The binder covered a broad surface of a bacterial guanylate kinase, running from the phosphate-binding loop and the helix after it, across several strands, to a charged loop on the other side. It was a nanobody, and I number both chains sequentially, without an antibody scheme.

Target: MGSLPASGVLVVLSGPSGVGKTAISEKVIERGNYVRAITATTRSPRDGEQDGVDYHFLSREAFEERIGQGGFLEYAEVHGNLYGSPRADIEKQQQQAHAVLLLIDVQGAKTLREQDVDALHVFLEPPGLEELQRRLADRGDETSEEMELRLENARAELEQKNNYDHCVVNDDLEQAADRLVRILEEEWQRRVGQ

Starting nanobody: QVQLQESGGGSVQAGGSLRLSCVASGSIFSINDMDWYRQAPGKQRELVAGINRRGGTDYGDFVKGRFTISRDNAKNTVYLQMDSLKPEDTAVYYCAAIEGPGRPSVDAYWGHGTQVTVSS

Backbone model:
Amino acid sequence: MGSLPASGVLVVLSGPSGVGKTAISEKVIERGNYVRAITATTRSPRDGEQDGVDYHFLSREAFEERIGQGGFLEYAEVHGNLYGSPRADIEKQQQQAHAVLLLIDVQGAKTLREQDVDALHVFLEPPGLEELQRRLADRGDETSEEMELRLENARAELEQKNNYDHCVVNDDLEQAADRLVRILEEEWQRRVGQ
Amino acid sequence: QVQLQESGGGSVQAGGSLRLSCVASGSIFSINDMDWYRQAPGKQRELVAGINRRGGTDYGDFVKGRFTISRDNAKNTVYLQMDSLKPEDTAVYYCAAIEGPGRPSVDAYWGHGTQVTVSS
């Protein structure tokens, strides 16, 4: 079988809700040999959802059996259903694409780092976060309780950024997608040349 | 900024009905699946009903045909019609918008919740 000169990059994409993770990933996928990771769930499929396309839909029993076999890179129970990143299926995607985009939260990303999973970690920022961080650096003199909460939240976001290999601001969807594509292409070239 | 607003909660007697509404911003509504979750005191949040962009629906097993989810795209609103209410349905009900084929912990917008209380 024709194989790529290297395994595709597993790309972990994190960021707060509403930052546009799905929208950016769709734009990135259109622009190269990139695919979205297909994850697994115990949630029932809704009309129009397809197994192996939207999710790998598993019974709870099958999911738990797969956990026992080490079959997930990470998994979590979220509001009564299990969700997970299936190891073998994602590895198969990596053999067929330059990048596989895995959209997971910071906790799932931490799990992958702790297990030394070979992945590129990218944090998406909403517009305006960098301005708040700049205000932290300039030491704003306002000490109201509301400002202190905002500064504390900005500091927590900064700590998340420091755990990631790259940060991309979603100020304009097309330009943010272009920046992410450049990051992915650089990592692909690095892996091919090694 | 609040992007999802629930309404329609309240107190009813067992066997009664309530209709919950969730109004979303147009940009959230048009591209997302819309779900209702509930959380009783001391329990984990659980899926009640979901409706995708094409109108396909899903319900938690405990619903047993008593609830109906629907969406009105012209009003950017999702509804949960709750009939034959039981005391066990007492909970805070949350509207959620799920971006793409995503995980609720990653890609969800959440409303503030509306209380439903069912007395026996």
């Amino acid at each position: 079988m024709g194989s790529l000169p290297a395994s595709g990059v597993l790309v972990v994409l994190s960021g707060p809700s509403g930052v546009g993770k799905t929208a950016i990933s769709e734009k990135v996928i259109e622009r190269g040999n990139y695919v979205r990771a297909i994850t697994a769930t115990t949630r029932s499929p809704r009309d129009g959802e397809q197994d192996g396309v939207d999710y790998h839909f598993l019974s709870r029993e099958a999911f738990e059996e797969r956990i026992g076999q080490g079959g997930f890179l990470e998994y979590a129970e979220v509001h009564g259903n299990l969700y997970g990143s299936p190891r073998a299926d994602i590895e198969k995607q990596q053999q067929q694409a330059h990048a596989v985009l895995l959209l997971i939260d910071v906790q799932g990303a931490k799990t992958l780092r702790e297990q030394d999973v070979d992945a590129l970690h990218v944090f998406l920022e909403p517009p305006g976060l960098e301005e708040l961080q700049r205000r932290l650096a300039d030491r704003g003199d306002e000490t109201s309780e509301e400002m202190e909460l905002r500064l504390e939240n900005a500091r927590a976001e900064l700590e998340q950024k420091n755990n990631y290999d790259h940060c991309v601001v979603n100020d304009d969807l097309e330009q943010a997608a272009d920046r992410l594509v450049r990051i992915l292409e650089e990592e692909w070239q690095r892996r091919v040349g090694q | 900024q609040v992007q999802l607003q629930e309404s329609g909660g309240g107190s009813v007697q067992a066997g009664g009905s309530l209709r919950l509404s969730c109004v979303a911003s147009g940009s959230i509504f048009s591209i997302n699946d819309m779900d209702w979750y509930r959380q009783a005191p001391g329990k984990q949040r659980e899926l009640v009903a979901g409706i995708n962009r094409r109108g396909g629906t899903d319900y938690g097993d405990f619903v047993k045909g008593r609830f109906t989810i629907s969406r009105d795209n012209a009003k950017n609103t999702v509804y949960l019609q709750m009939d034959s209410l039981k005391p066990e349905d007492t909970a805070v009900y949350y509207c959620a918008a799920i971006e793409g084929p995503g995980r609720p912990s990653v890609d969800a917008y959440w409303g503030h919740g509306t209380q439903v209380t069912v007395s026996s």

None of these nanobodies was made or assayed, so every structure and binding effect here is a prediction.

In the starting model, which was the first baseline, CDR3 supplied most of the interface, reaching from target S17 and T22 across to E74 and Y83. D33 and D35 of CDR1 formed salt bridges with target R46, while framework residues Y37, R45 and W110 gathered around target H79.

The first mutant, R103Y, replaced a CDR3 arginine that paired with target E74 and lay against target Y83. It was predicted to bind worse. The model could not place this mutant reliably, so the loss of the charge pair is only a possible contributor.

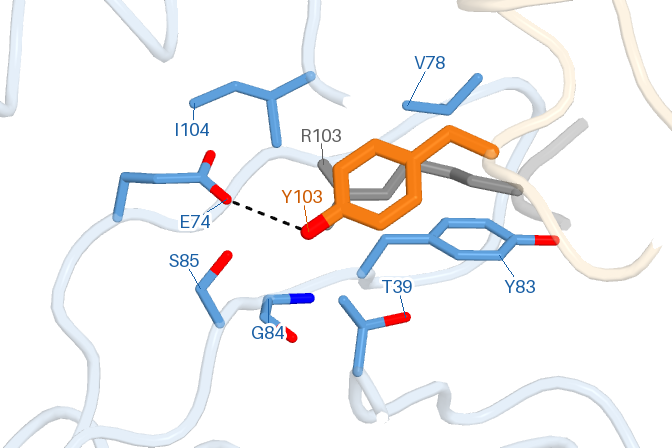
R103Y is shown near target E74 and Y83, with the old side chain in gray, the new one in orange and target residues in blue. Only one of the repeated predictions is pictured each time, with dashes for its possible hydrogen bonds; only those that persist from model to model count as bonds in the text.

D33N+D58Y changed two aspartates beside target R46: D33 formed a salt bridge with it, though close to the target's acidic E49, and D58 of CDR2 rested against it. Predicted binding was reduced. Again no dependable binding mode emerged. Taking negative charge away from an arginine is a plausible cost, but the two replacements could not be separated.

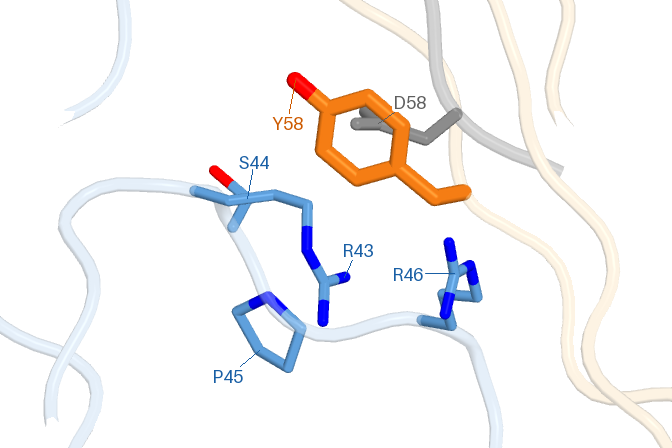
D58Y is shown with target R43, S44, P45 and R46.

R103W returned to the arginine that met target E74 and Y83. This replacement was predicted to be harmless, but offered no gain and was not kept. The tryptophan hydrogen-bonded to target T39 and lay against T39, E74, Y83 and G84, while binder V106 lost contact with target D105 and its backbone bond to S17. The large indole may have made up for the missing salt bridge in a way tyrosine could not.

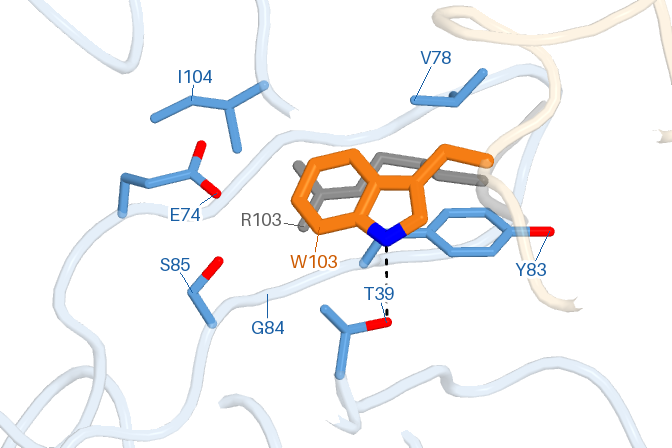
R103W is shown among target T39, E74, Y83 and G84.

E99W put a tryptophan in place of a CDR3 glutamate that leaned on target T22. Predicted binding was essentially unchanged, and the baseline stayed. The ring reached target T22, E26, R36 and L103 and hydrogen-bonded to E26. Nearby CDR3 residues gained contacts too, although V106 lost its bond to target S17. A more extensive interface was evidently not enough in itself.

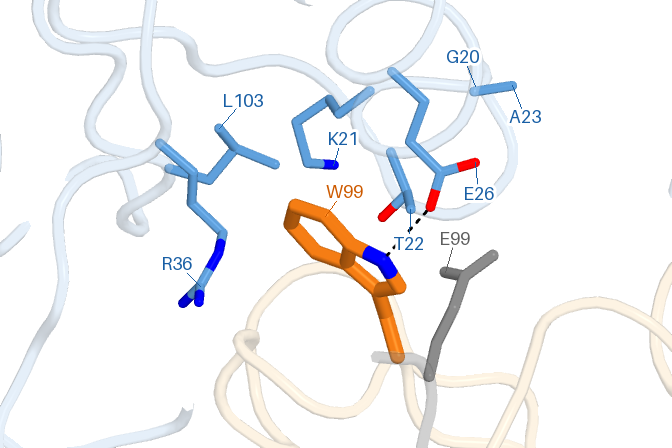
E99W is shown with target T22, E26, R36 and L103.

S30N+S105N replaced a CDR1 serine with no lasting target contact and a CDR3 serine that touched target V78. The modelled interaction got stronger, and this mutant became the baseline. Binder N105 stayed against V78 and added a hydrogen bond to target D105, whereas N30 only grazed target A23 and E26. Elsewhere, binder R103 bonded to target S85, binder D107 bonded to target T22, and binder V106 met target L103 while losing its bond to S17. The longer amide at 105 may have settled the loop, though neither replacement was tried alone.

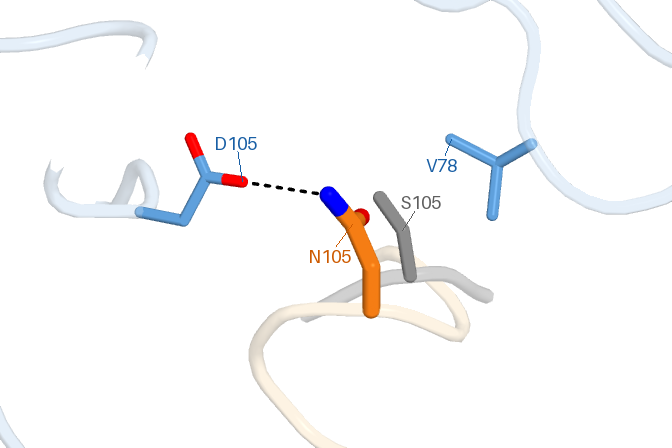
S105N is shown beside target V78 and D105.

G56E added an acidic side chain to a CDR2 glycine at the fringe of target R46 and D47. It was predicted to be harmful. The glutamate pressed against D47, and binder N52 and R54 lost their hydrogen bonds to the target backbone at D47 and G48. Charge repulsion probably contributed, as may the sheer bulk of a side chain here.

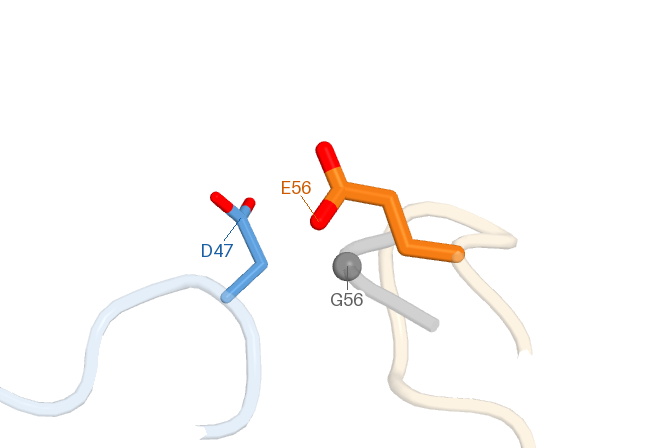
G56E is shown next to target D47.

In G50A+Y109H, the CDR2 glycine had been just within reach of target R46, and the CDR3 tyrosine had rested on target G18. This mutant was predicted to bind far worse. The alanine now touched R46 and the histidine still met G18, but hydrogen bonds from binder R54 to target G48 and from binder P101 to target R36 disappeared. Crowding at R46 or the smaller ring could have mattered, though these modest changes hardly explain so large a drop.

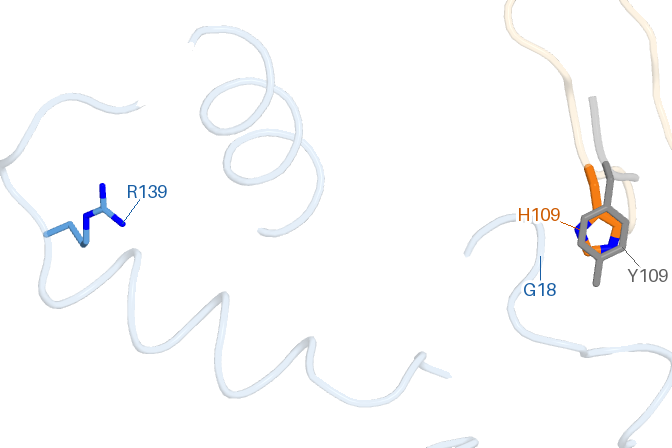
Y109H is shown with target G18 and R139.

T57R replaced a CDR2 threonine that only brushed target R46. The modelled interaction was about as strong as before, and the threonine was retained. The arginine was equally peripheral and presumably found no partner for its charge, while binder P101 lost its bond to target R36.

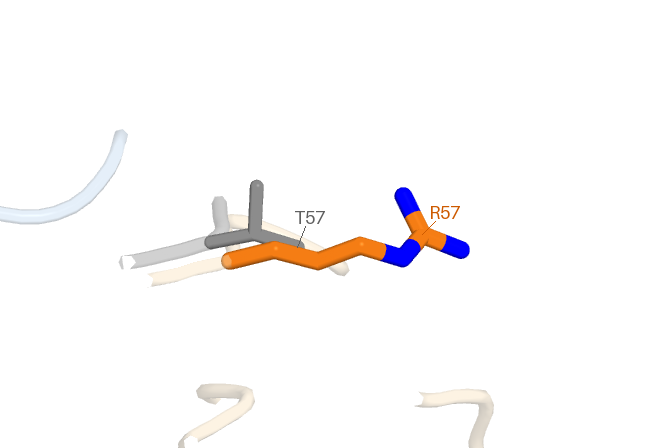
T57R is shown with no target residue near enough to draw.

N105L+D107N altered two polar CDR3 residues. The asparagine had touched target V78 and bonded to target D105, and the aspartate had made a hydrogen bond to target T22 and a salt bridge to R36. Predicted binding was greatly reduced. The leucine lay against target V78 and H79, but its side chain could not hydrogen-bond, and N107 merely skimmed target S17 and K21. Binder R54, P101 and R103 also lost hydrogen bonds. A new salt bridge from binder R53 to target E26 apparently could not offset the loss of these polar anchors.

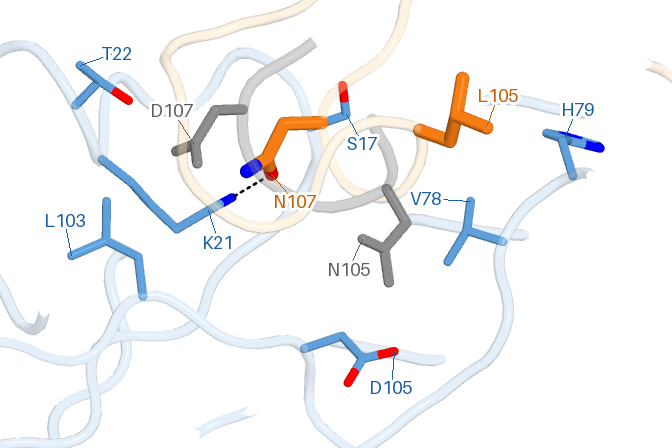
N105L and D107N are shown with target S17, K21, T22, V78, H79 and D105.

N30A+G56W changed two residues with only glancing contacts, the asparagine near target A23 and E26 and the glycine near target R46 and D47. The modelled interaction got weaker. A30 had no persistent partner, while the tryptophan covered target D47 and G48, and binder T57 gained a backbone bond to D47. As with G56E, binder N52 and R54 lost their bonds to this target loop, suggesting that a side chain at 56 disturbed the fit.

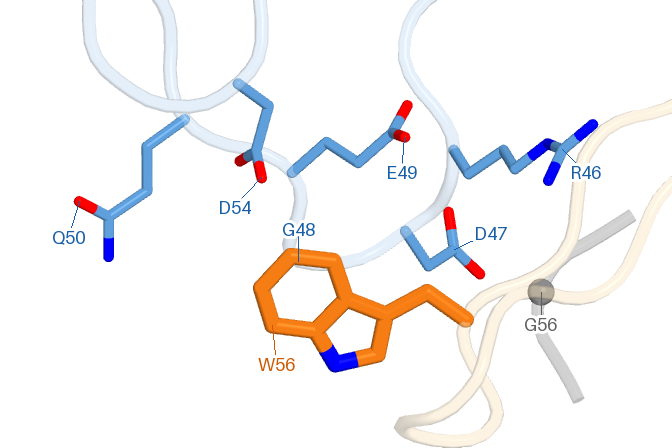
G56W is shown against the target loop containing R46, D47, G48 and E49.

V106M+D107T replaced a valine that sat against target K21, L103, I104 and D105, along with the aspartate that engaged target T22 and R36. The pair was predicted to bind worse. Methionine preserved the valine's contacts, including a backbone bond to K21, but threonine gave up the aspartate's and scarcely reached target S17. Binder P101 and R103 again lost hydrogen bonds. The missing carboxylate seems the likelier cause, though it was not isolated.

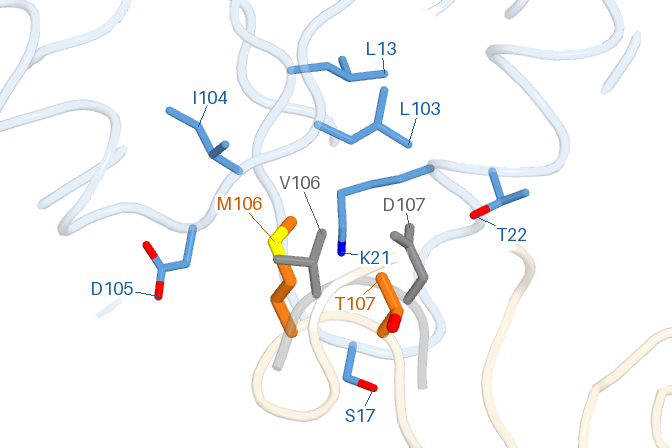
V106M and D107T are shown with target S17, K21, T22, L103, I104 and D105.

I28T changed a CDR1 isoleucine that had no consistent contact with the target. It was predicted to be helpful and joined the baseline. The threonine stayed clear of the target as well, so the contacts do not explain the gain.

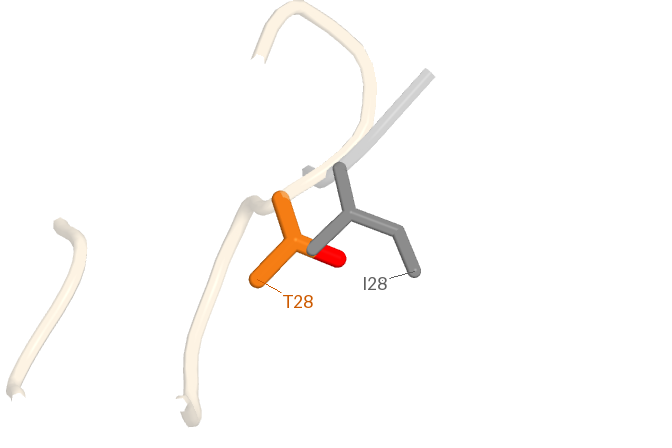
I28T is shown without target residues, none being close enough.

F29S+N30R replaced the next two CDR1 residues, a phenylalanine outside the interface and the asparagine at the edge of target A23 and E26. Predicted binding was improved, and both replacements were carried forward. The arginine lay along A23 and E26 and formed a salt bridge with the glutamate, while S29 remained out of contact. Binder R103 also settled against target T39 and G84. A long, positive side chain reaching an acid on the helix is an attractive explanation, although F29S may have contributed.

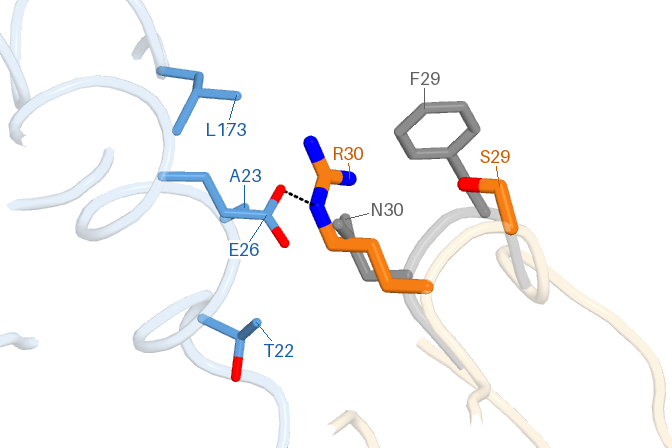
F29S and N30R are shown with target T22, A23, E26 and L173.

I51D+V106A took a CDR2 isoleucine in marginal contact with target R46, and the CDR3 valine seated on target L103, I104 and D105. The modelled interaction became much weaker. D51 made no salt bridge with R46. The alanine had a backbone bond to target K21 but kept only I104 of the valine's partners, and binder D107 lost its bond to target T22. Lost hydrophobic packing could account for this, as could a charge at a position usually buried in the nanobody fold.

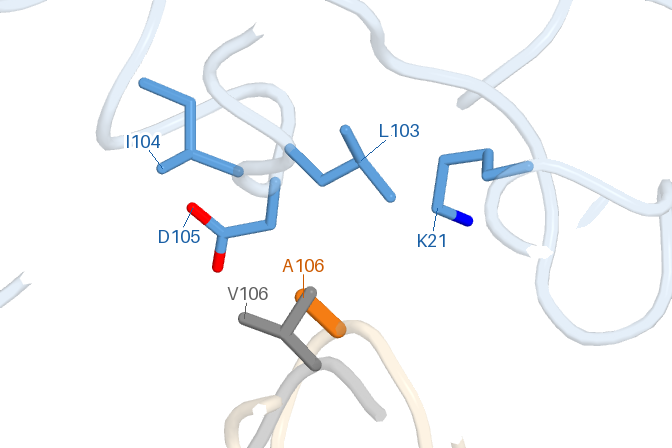
V106A is shown with target K21, L103, I104 and D105.

N52S+G56L replaced the CDR2 asparagine that bonded to the backbone of target D47, and the glycine just beside that target loop. This combination was predicted to be very harmful. The serine still hydrogen-bonded to D47, and the leucine touched R46 and D47. However, binder D58 lost its packing against R46, and binder P101 exchanged its contacts with target R36 and D54 for a bond to Y55. Bulk at 56 may again have shifted the fit, with the serine's share unknown.

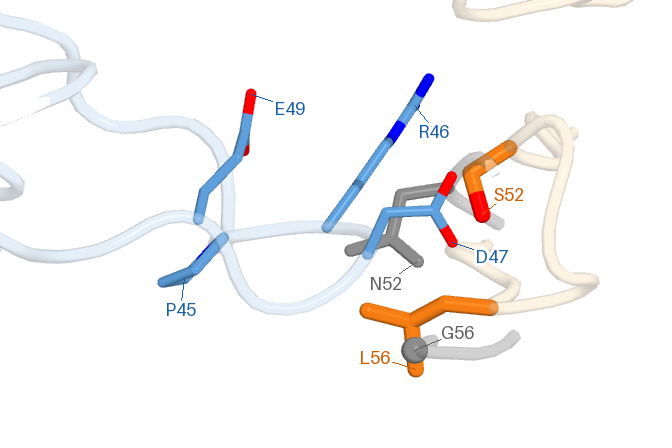
N52S and G56L are shown with target P45, R46, D47 and E49.

R30K+G50K put lysines in place of the arginine paired with target E26 and the glycine bordering target R46. Predicted binding fell sharply, and the complex was too uncertain to read contacts from. R30K preserved the charge, so I suspect the long, positive side chain introduced next to R46, but that remains an inference.

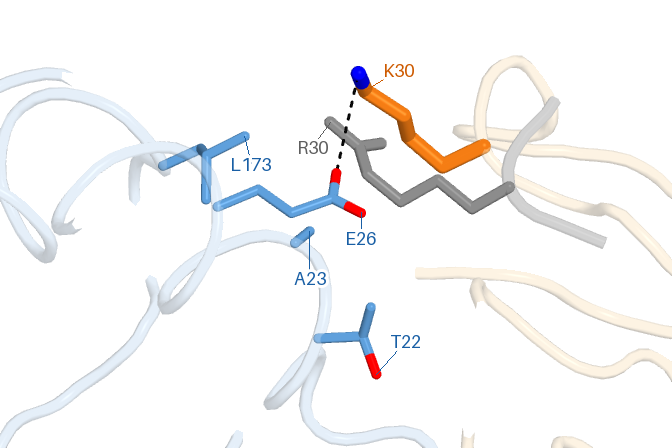
R30K is shown with target T22, A23, E26 and L173.

The best design was therefore I28T+F29S+S30R+S105N relative to the start. It was predicted to bind far better than the starting nanobody, and its interface was modelled with confidence.

Final nanobody: QVQLQESGGGSVQAGGSLRLSCVASGSTSRINDMDWYRQAPGKQRELVAGINRRGGTDYGDFVKGRFTISRDNAKNTVYLQMDSLKPEDTAVYYCAAIEGPGRPNVDAYWGHGTQVTVSS

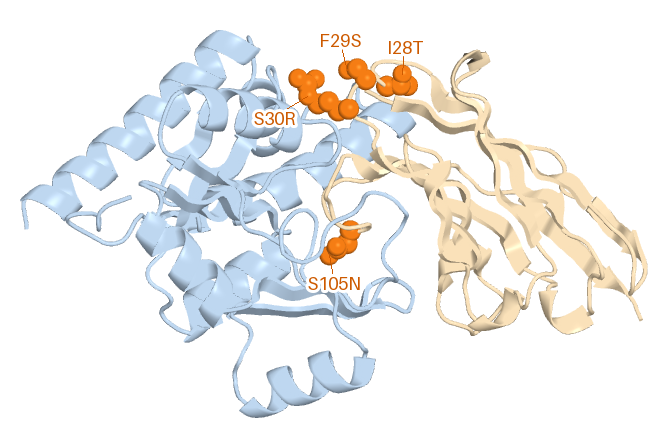
The whole final complex is shown with the target in pale blue, the binder in pale orange and the side chains that differ from the start as orange spheres.

Overall, the predictions favored a CDR3 that combined specific polar anchors with close packing. This meant arginine at 103 for target E74 and Y83 (tryptophan was tolerated, tyrosine was not), asparagine at 105 for target D105, valine at 106 against target L103 and I104, and aspartate at 107 for target T22. In CDR1 they favored arginine at 30 facing target E26, accompanied by threonine at 28 and serine at 29, both outside the interface. Target R46 was best served by binder aspartates at 33, 35 and 58, with N52 holding the neighboring target backbone. The framework contacts with target H79 were present in the final design but were never varied.

Much of this evidence came from paired replacements, so the preferences at single positions are tentative. With that caution, the predictions argued against adding side chains to the binder glycines at 50 and 56, putting a charge at 51, shrinking the residue at 106, removing the acids around target R46, or giving up the polar anchors of CDR3.